Mutations in a nanobody designed against a PBECR2 nuclease fold protein

A phenylalanine on a strand, preceded by a proline-containing loop, marked a site that mixed leucines and aromatic rings with scattered charges. The site belonged to the target, a PBECR2 nuclease fold domain-containing protein from Vibrionaceae, possibly represented here by a single domain. All structures and binding outcomes were computed, and none was measured.

Target sequence: MISEVKGQRNWQDYGLKDLREINQDLHLPFPKELKKAESIEDAIALVAEVFSLLPDDDFVAIDCCIGQLIVQRNNIEHIVEKRNDARERYAPHALATIKNPFEVWEVMYEKEERRYAFIGLFAQKRQMLVIVSIQKDNVLWNFMHTDKKRLNKHRHGQLIYPTAEKQKAANE

Starting nanobody: EVQLVESGGGLVQAGESLRLSCAASGSLSSFYYMGWYRQPPGKQREGVAAINSGGSTLYAESVKGRFAISKANAKNTVYLQMNSLRPEDTAVYYCKVVDGLRAYWGQGTQVTVSS

Backbone model:
């Protein structure tokens, strides 16, 4: 229920390109979206399977550029509860984004909360936003498929990956 | 600047195996990925497999279980082991490296699978 703090240094302030201008060669070519699950229970199971969260386990740890990201079973339901969104279709994209992000931002939220925003670019219509709660020890908080215009709005705060140094070299 | 050298393509019979290799010269950061793409005759280039600096792999569904991507520690070299080849695997295969906001491509190597 908390929102991102407005006015944080954003991608334009860093001299970065609009995502709609990013070379297609920097997009991941797979995975493809899955079919919509028939029930919320099936959606939860599908997401857990994609993240290799075993039925008897409460969590699984995933190595990535921030260290370990934790996927907790009890957090999956709220990600997939809006059945019209059918976010489970994009669970493979969330995993791919965690492992091969285009960018990672540390974003300030209301009440001084901080989260990572992982930006995933794919060679398809929908792109990926993955949100990680820092205060809860790097727990996967949410993921959502979205378009590049909306995704740009999440590119603010502190750029964690790639570092500003590498961003400048890439634009030279 | 990264330069890529590919090798290992050729003509084989269906059911046989090939191993492609791609050596990256130059400096790579601690977080990058390397992968293989292919362009079948008359079709657009498509992704085949990728491996990140930490060893995690991704595959196109059409090659899962038949192809294996791997990397050699310390040599910045990626391999694609292609088993149980089929005529539809016929394509020019390209190595790709993405490091930060830069993408580098190899020259391509032809793989032809005859029935």
């Amino acid at each position: 229920m908390i929102s991102e703090v407005k006015g944080q240094r954003n991608w334009q302030d860093y001299g970065l390109k609009d995502l709609r201008e990013i070379n297609q060669d920097l997009h991941l070519p797979f995975p493809k979206e899955l079919k919509k699950a028939e029930s919320i229970e099936d959606a939860i199971a599908l997401v857990a399977e994609v993240f290799s969260l075993l039925p008897d386990d409460d969590f699984v740890a995933i190595d990535c550029c921030i260290g370990q990201l934790i996927v907790q079973r009890n957090n999956i339901e709220h990600i997939v509860e809006k059945r019209n969104d059918a976010r489970e279709r994009y669970a493979p994209h969330a995993l791919a984004t965690i492992k091969n992000p285009f960018e990672v931002w540390e974003v300030m939220y209301e009440k001084e909360e901080r989260r990572y925003a992982f930006i995933g670019l794919f060679a398809q219509k929908r792109q990926m936003l993955v949100i990680v709660s820092i205060q809860k020890d790097n727990v996967l908080w949410n993921f959502m498929h979205t378009d590049k215009k909306r995704l740009n709005k999440h590119r603010h705060g502190q750029l964690i990956y790639p570092t500003a140094e590498k961003q400048k070299a890439a634009n030279e | 600047e990264v330069q890529l050298v590919e090798s290992g393509g050729g003509l084989v019979q269906a059911g046989e195996s090939l191993r492609l290799s791609c050596a990256a010269s130059g400096s790579l950061s601690s977080f990058y990925y390397m992968g293989w793409y292919r362009q079948p005759p008359g079709k657009q280039r498509e992704g085949v497999a990728a491996i990140n600096s930490g060893g995690s792999t991704l595959y196109a569904e059409s090659v899962k279980g038949r192809f294996a991507i791997s990397k050699a520690n310390a040599k910045n070299t990626v391999y694609l082991q292609m088993n149980s080849l089929r005529p539809e695997d016929t394509a020019v295969y390209y190595c790709k490296v993405v490091d930060g906001l830069r993408a580098y491509w190899g020259q391509g190597t032809q793989v032809t699978v005859s029935s």

Residues were numbered sequentially along each chain, without an antibody numbering scheme, and all mutations were in the binder. In the starting model, which served as the first working design, CDR1 reached target L28, C65, N100, P101, Y161 and K166. CDR2 met target F30, A96 and K99, while CDR3 spanned target D25, F102 and the C-terminal residues. From the framework, binder Y37 rested on target P29 and binder W105 hydrogen-bonded to target D25.

The first variant, Y33L with G100M, was predicted to weaken binding. Binder Y33 in CDR1 had rested against target L28 and N100, and binder G100 in CDR3 had grazed target L26, Y161 and P162. The variant could not be placed reliably, so a lost aromatic surface or a crowded CDR3 remained only possible explanations.

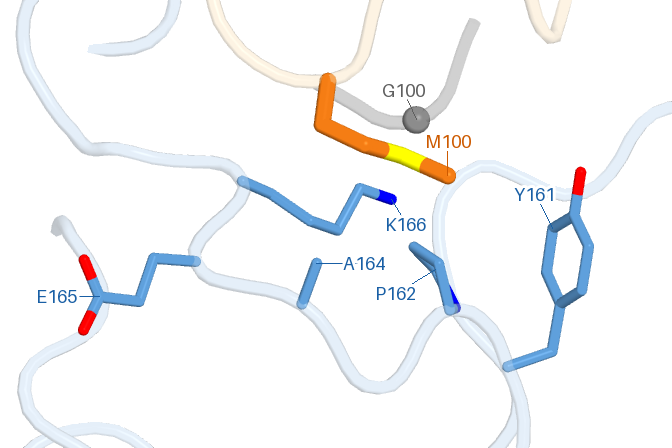
G100M is shown near target Y161, P162 and K166, with the old residue in gray, the new side chain in orange and target residues in blue. Each close-up shows one of several predicted models, with close polar atoms joined by dashes; only those that persist from model to model count as bonds in the text.

Combining N52Y and Y59V in CDR2 was predicted to diminish binding. Binder N52 had hydrogen-bonded to the backbone of target K99, whereas binder Y59 had only brushed target F30. Tyrosine may have been too bulky to replace the short amide, although no dependable pose emerged to show this.

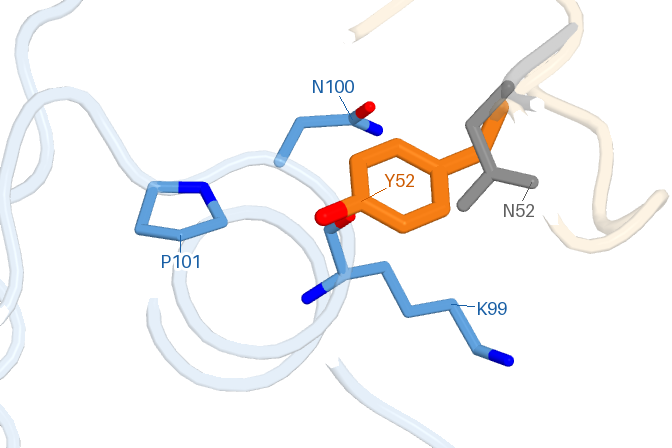
N52Y is overlaid on the earlier pose beside target K99, N100 and P101.

With S30V and Y33G in CDR1, predicted binding weakened. Binder S30 had lacked a steady partner, but glycine at position 33 removed the whole side chain that had covered target L28 and N100. It may also have loosened the loop, though the variant's placement was uncertain.

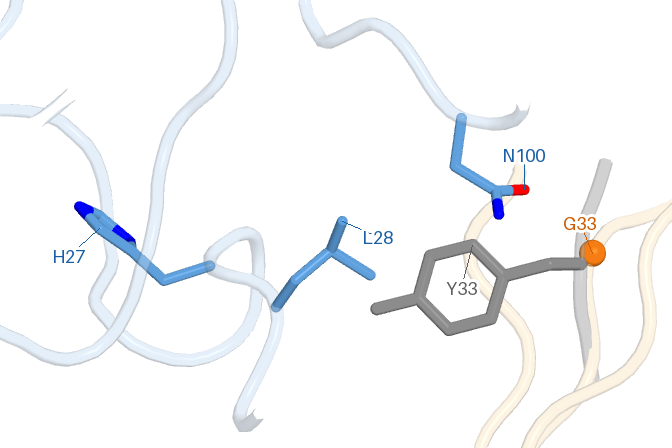
Y33G is superimposed on the earlier pose with target H27, L28 and N100.

The pair S30R and N52Q was also predicted to diminish binding. Glutamine kept the amide but added a methylene, which might have misaligned the hydrogen bond to target K99. Without a trustworthy model of the complex, the effect of the new CDR1 arginine was unclear.

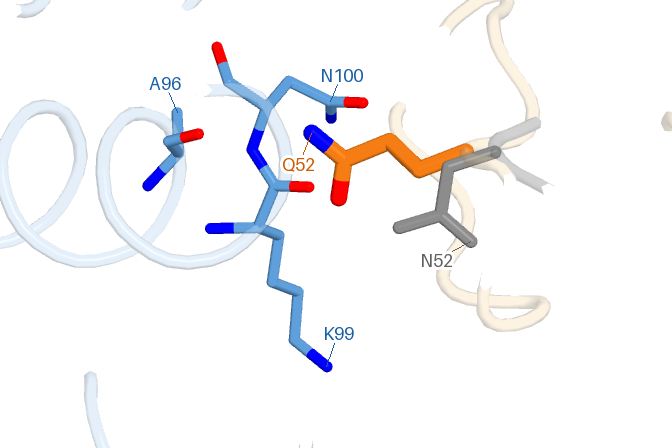
N52Q is laid onto the earlier pose near target A96, K99 and N100.

A variant carrying F31L, Y33F and V98L was predicted to weaken binding. Binder F31 had lain against target C65, P101 and Y161, and binder V98 in CDR3 had skimmed target D25 and L26. These conservative mutations removed a ring, removed a hydroxyl and added bulk, respectively. No convincing pose remained, suggesting that hydrophobic character alone was insufficient.

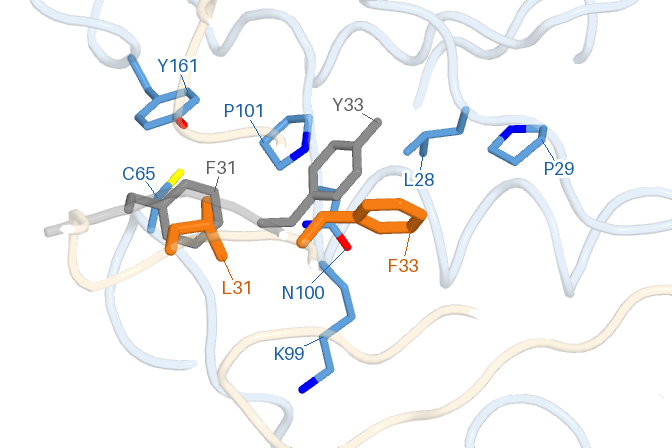
F31L and Y33F appear with target L28, C65, N100, P101 and Y161.

Together, S30A, V98P and G100L diminished predicted binding. None of the replaced residues had made substantial contact, and the new pose was unresolved, so contacts did not explain the result. Adding a proline while removing a glycine may have restricted the CDR3 backbone.

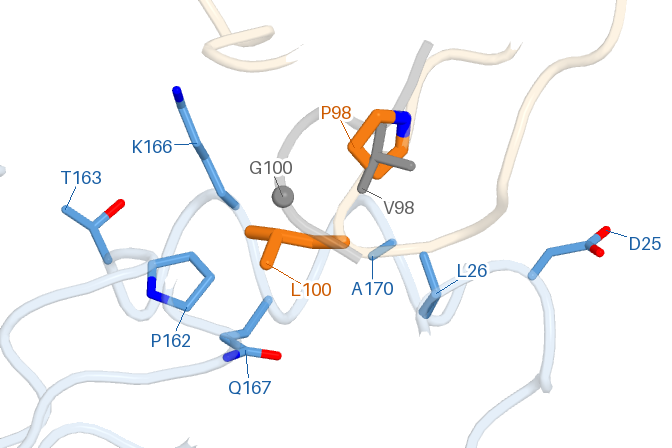
G100L and V98P are overlaid on the earlier pose near target D25, L26, P162 and A170.

Y32R with N52I was predicted to strengthen binding, and this variant became the working design. Binder Y32 in CDR1 had made no steady contact, but R32 lay against target F102 and hydrogen-bonded to the backbone of target P101 and F102. Arginine suits such a spot because its long side chain ends in donors for backbone carbonyls. Binder I52 exchanged the asparagine's hydrogen bond for packing against target K99 and N100.

Elsewhere, binder Y33 gained a hydrogen bond to the backbone of target H27, while binder S29 lost its hold on target K166 and binder F31 left target C65. Neither mutation could be credited alone.

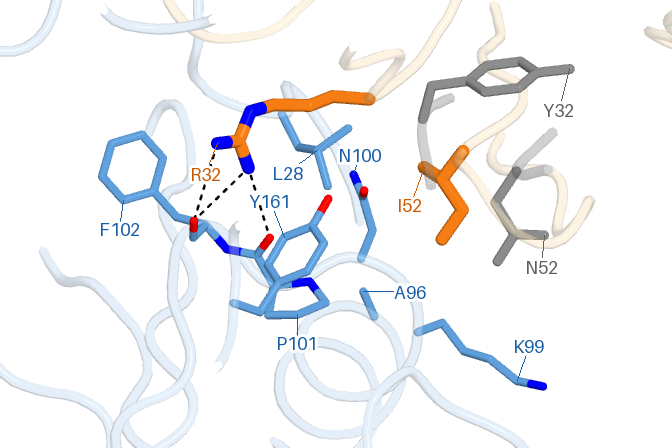
Y32R and N52I are shown with target K99, N100, P101 and F102.

On this background, S30Q, Y33R and K96F were predicted to weaken binding sharply. Binder Y33 had engaged target H27 and L28, and binder K96 in CDR3 had lain against target D25 and hydrogen-bonded to its backbone. Phenylalanine offered neither a side-chain donor nor a positive charge to that acidic residue. This was a plausible cost, but the complex could not be modelled with confidence.

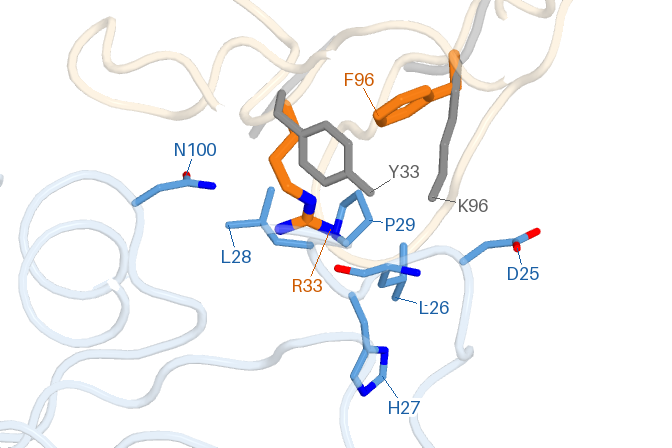
Y33R and K96F are superimposed on the earlier pose with target D25, H27 and L28.

Introducing I52N, V98G and G100I greatly diminished predicted binding. The variant gave up the isoleucine on target K99 and N100 and the valine that by then rested on target L26, while enlarging the CDR3 glycine. Lost packing in both CDR2 and CDR3 may explain why it found no clear orientation.

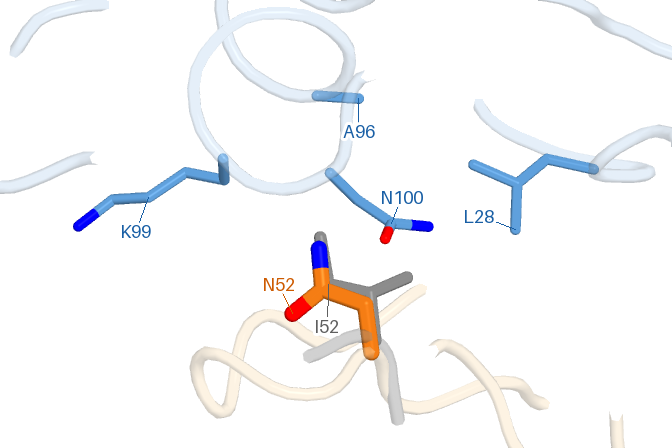
I52N is laid onto the earlier pose beside target K99 and N100.

The combination of S29Y, V98E and G100Y was predicted to weaken binding severely. Glutamate put a charge where binder V98 had met the nonpolar target L26. The tyrosines replaced small residues that had lightly touched the target's C-terminal helix and might have crowded it, although the pose was too uncertain to tell.

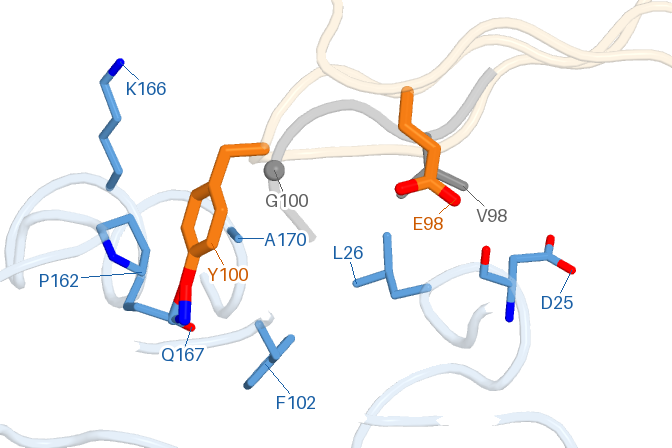
G100Y and V98E appear near target D25, L26, F102 and A170.

For S30I with R102G, predicted binding was much diminished. Binder S30 had grazed target K166 and A169, and binder R102 in CDR3 had hydrogen-bonded to the backbone of target E172. No reliable complex resulted, perhaps because glycine removed that link and made CDR3 more flexible, or because isoleucine was poorly suited to a position near a lysine.

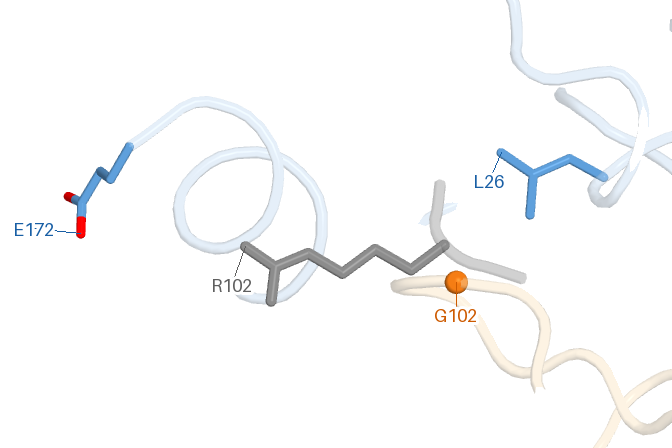
R102G is shown with target L26 and E172.

Y33W and L101W together were predicted to boost binding greatly, and both entered the working design. Binder W33 lost the tyrosine's hydrogen bond to target H27 but covered target P29 as well as L28. In CDR3, binder L101 had contacted target L26, F102 and A170, whereas W101 met target F102, P162 and A170. Binder K96 also gained a salt bridge to target D25. Each indole thus reached a target proline, whose ring packs well on an aromatic face. That fit probably helped, though the contributions were not separated.

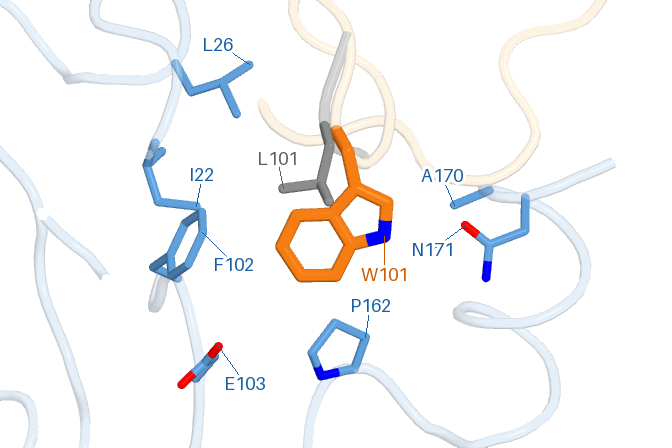
L101W is shown among target L26, F102, P162 and A170.

Adding S30D, A50V and R102K was predicted to strengthen binding, and all were carried forward. Where binder S30 had made only glancing contact, D30 sat against target Y161 and K166, forming a hydrogen bond with the tyrosine and a salt bridge with the lysine. In CDR2, binder A50 had scarcely reached target F30, but the larger V50 rested on target P29 and F30. Binder K102 stayed peripheral, and binder W101 gained contact with target L16. The charge pair and fuller packing seemed the likeliest sources of the gain.

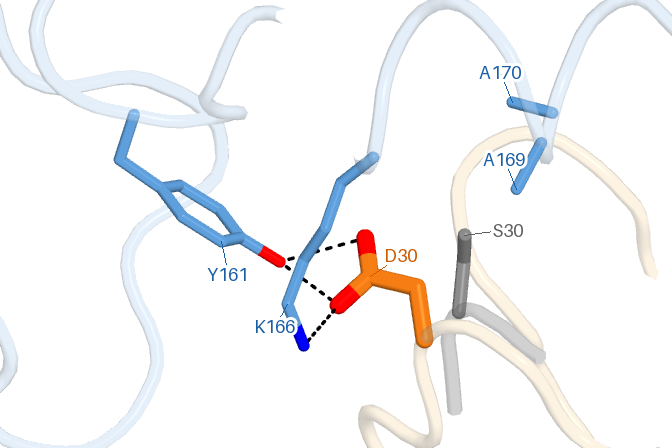
S30D appears beside target Y161, K166, A169 and A170.

The variant with D30A, L58I and W101E was predicted to diminish binding. Binder A30 lost the aspartate's contacts with target Y161 and K166. Binder W101 had spanned target L16, L26, F102 and P162, of which E101 retained only L26, as might be expected for a carboxylate on a nonpolar patch. In CDR2, binder I58 kept target F30 and added target P31, apparently without offsetting these losses.

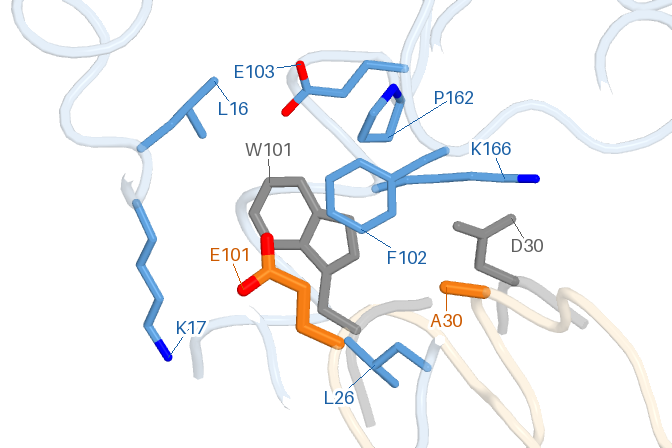
W101E and D30A are shown with target L16, L26, F102, P162 and K166.

Pairing I52V with L58I weakened predicted binding. The shorter binder V52 held target N100 but lost target K99, while binder I58 again touched target F30 and P31. Farther away, binder D30 lost its hydrogen bond to target Y161, binder R32 its packing against target F102, and binder W101 its contact with target L16. Small changes in CDR2 may therefore have shifted how the whole nanobody sat.

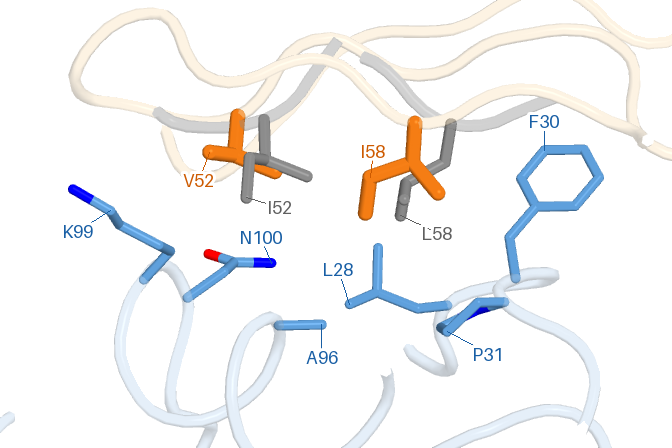
I52V and L58I appear with target F30, P31, K99 and N100.

The best design overall carried S30D, Y32R, Y33W, A50V, N52I, L101W and R102K. Together these mutations were predicted to strengthen binding greatly over the start, and the interface was modelled with confidence.

Final nanobody: EVQLVESGGGLVQAGESLRLSCAASGSLSDFRWMGWYRQPPGKQREGVAVIISGGSTLYAESVKGRFAISKANAKNTVYLQMNSLRPEDTAVYYCKVVDGWKAYWGQGTQVTVSS

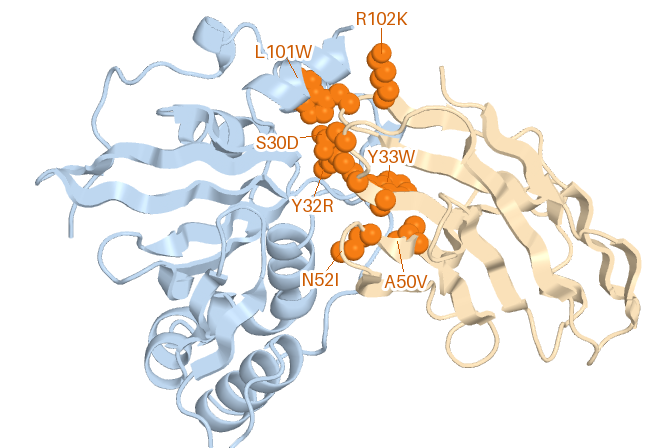
The final complex is shown with the target in pale blue, the binder in pale orange and side chains that differ from the start as orange spheres.

Overall, the predictions favored broad nonpolar surfaces supported by well-placed polar groups. Tryptophan suited binder position 33, over target L28 and P29, and position 101, over target L16, L26, F102 and P162. Aliphatic side chains completed the packing, with binder V50 and L58 on target F30, binder I52 on target K99 and N100, and binder V98 on target L26. The favored polar groups were an acid at binder position 30 for target Y161 and K166, an arginine at 32 for the backbone of target P101, and a lysine at 96 for target D25. Binder framework residues Y37, A60 and W105 also carried part of the interface.

The predictions disfavored variants that enlarged binder G100, replaced binder V98 or K96, put an acid at position 101, or placed leucine, glycine, phenylalanine or arginine at position 33. Because the mutations always came in groups, these preferences were inferred from combinations and were not established for any single position.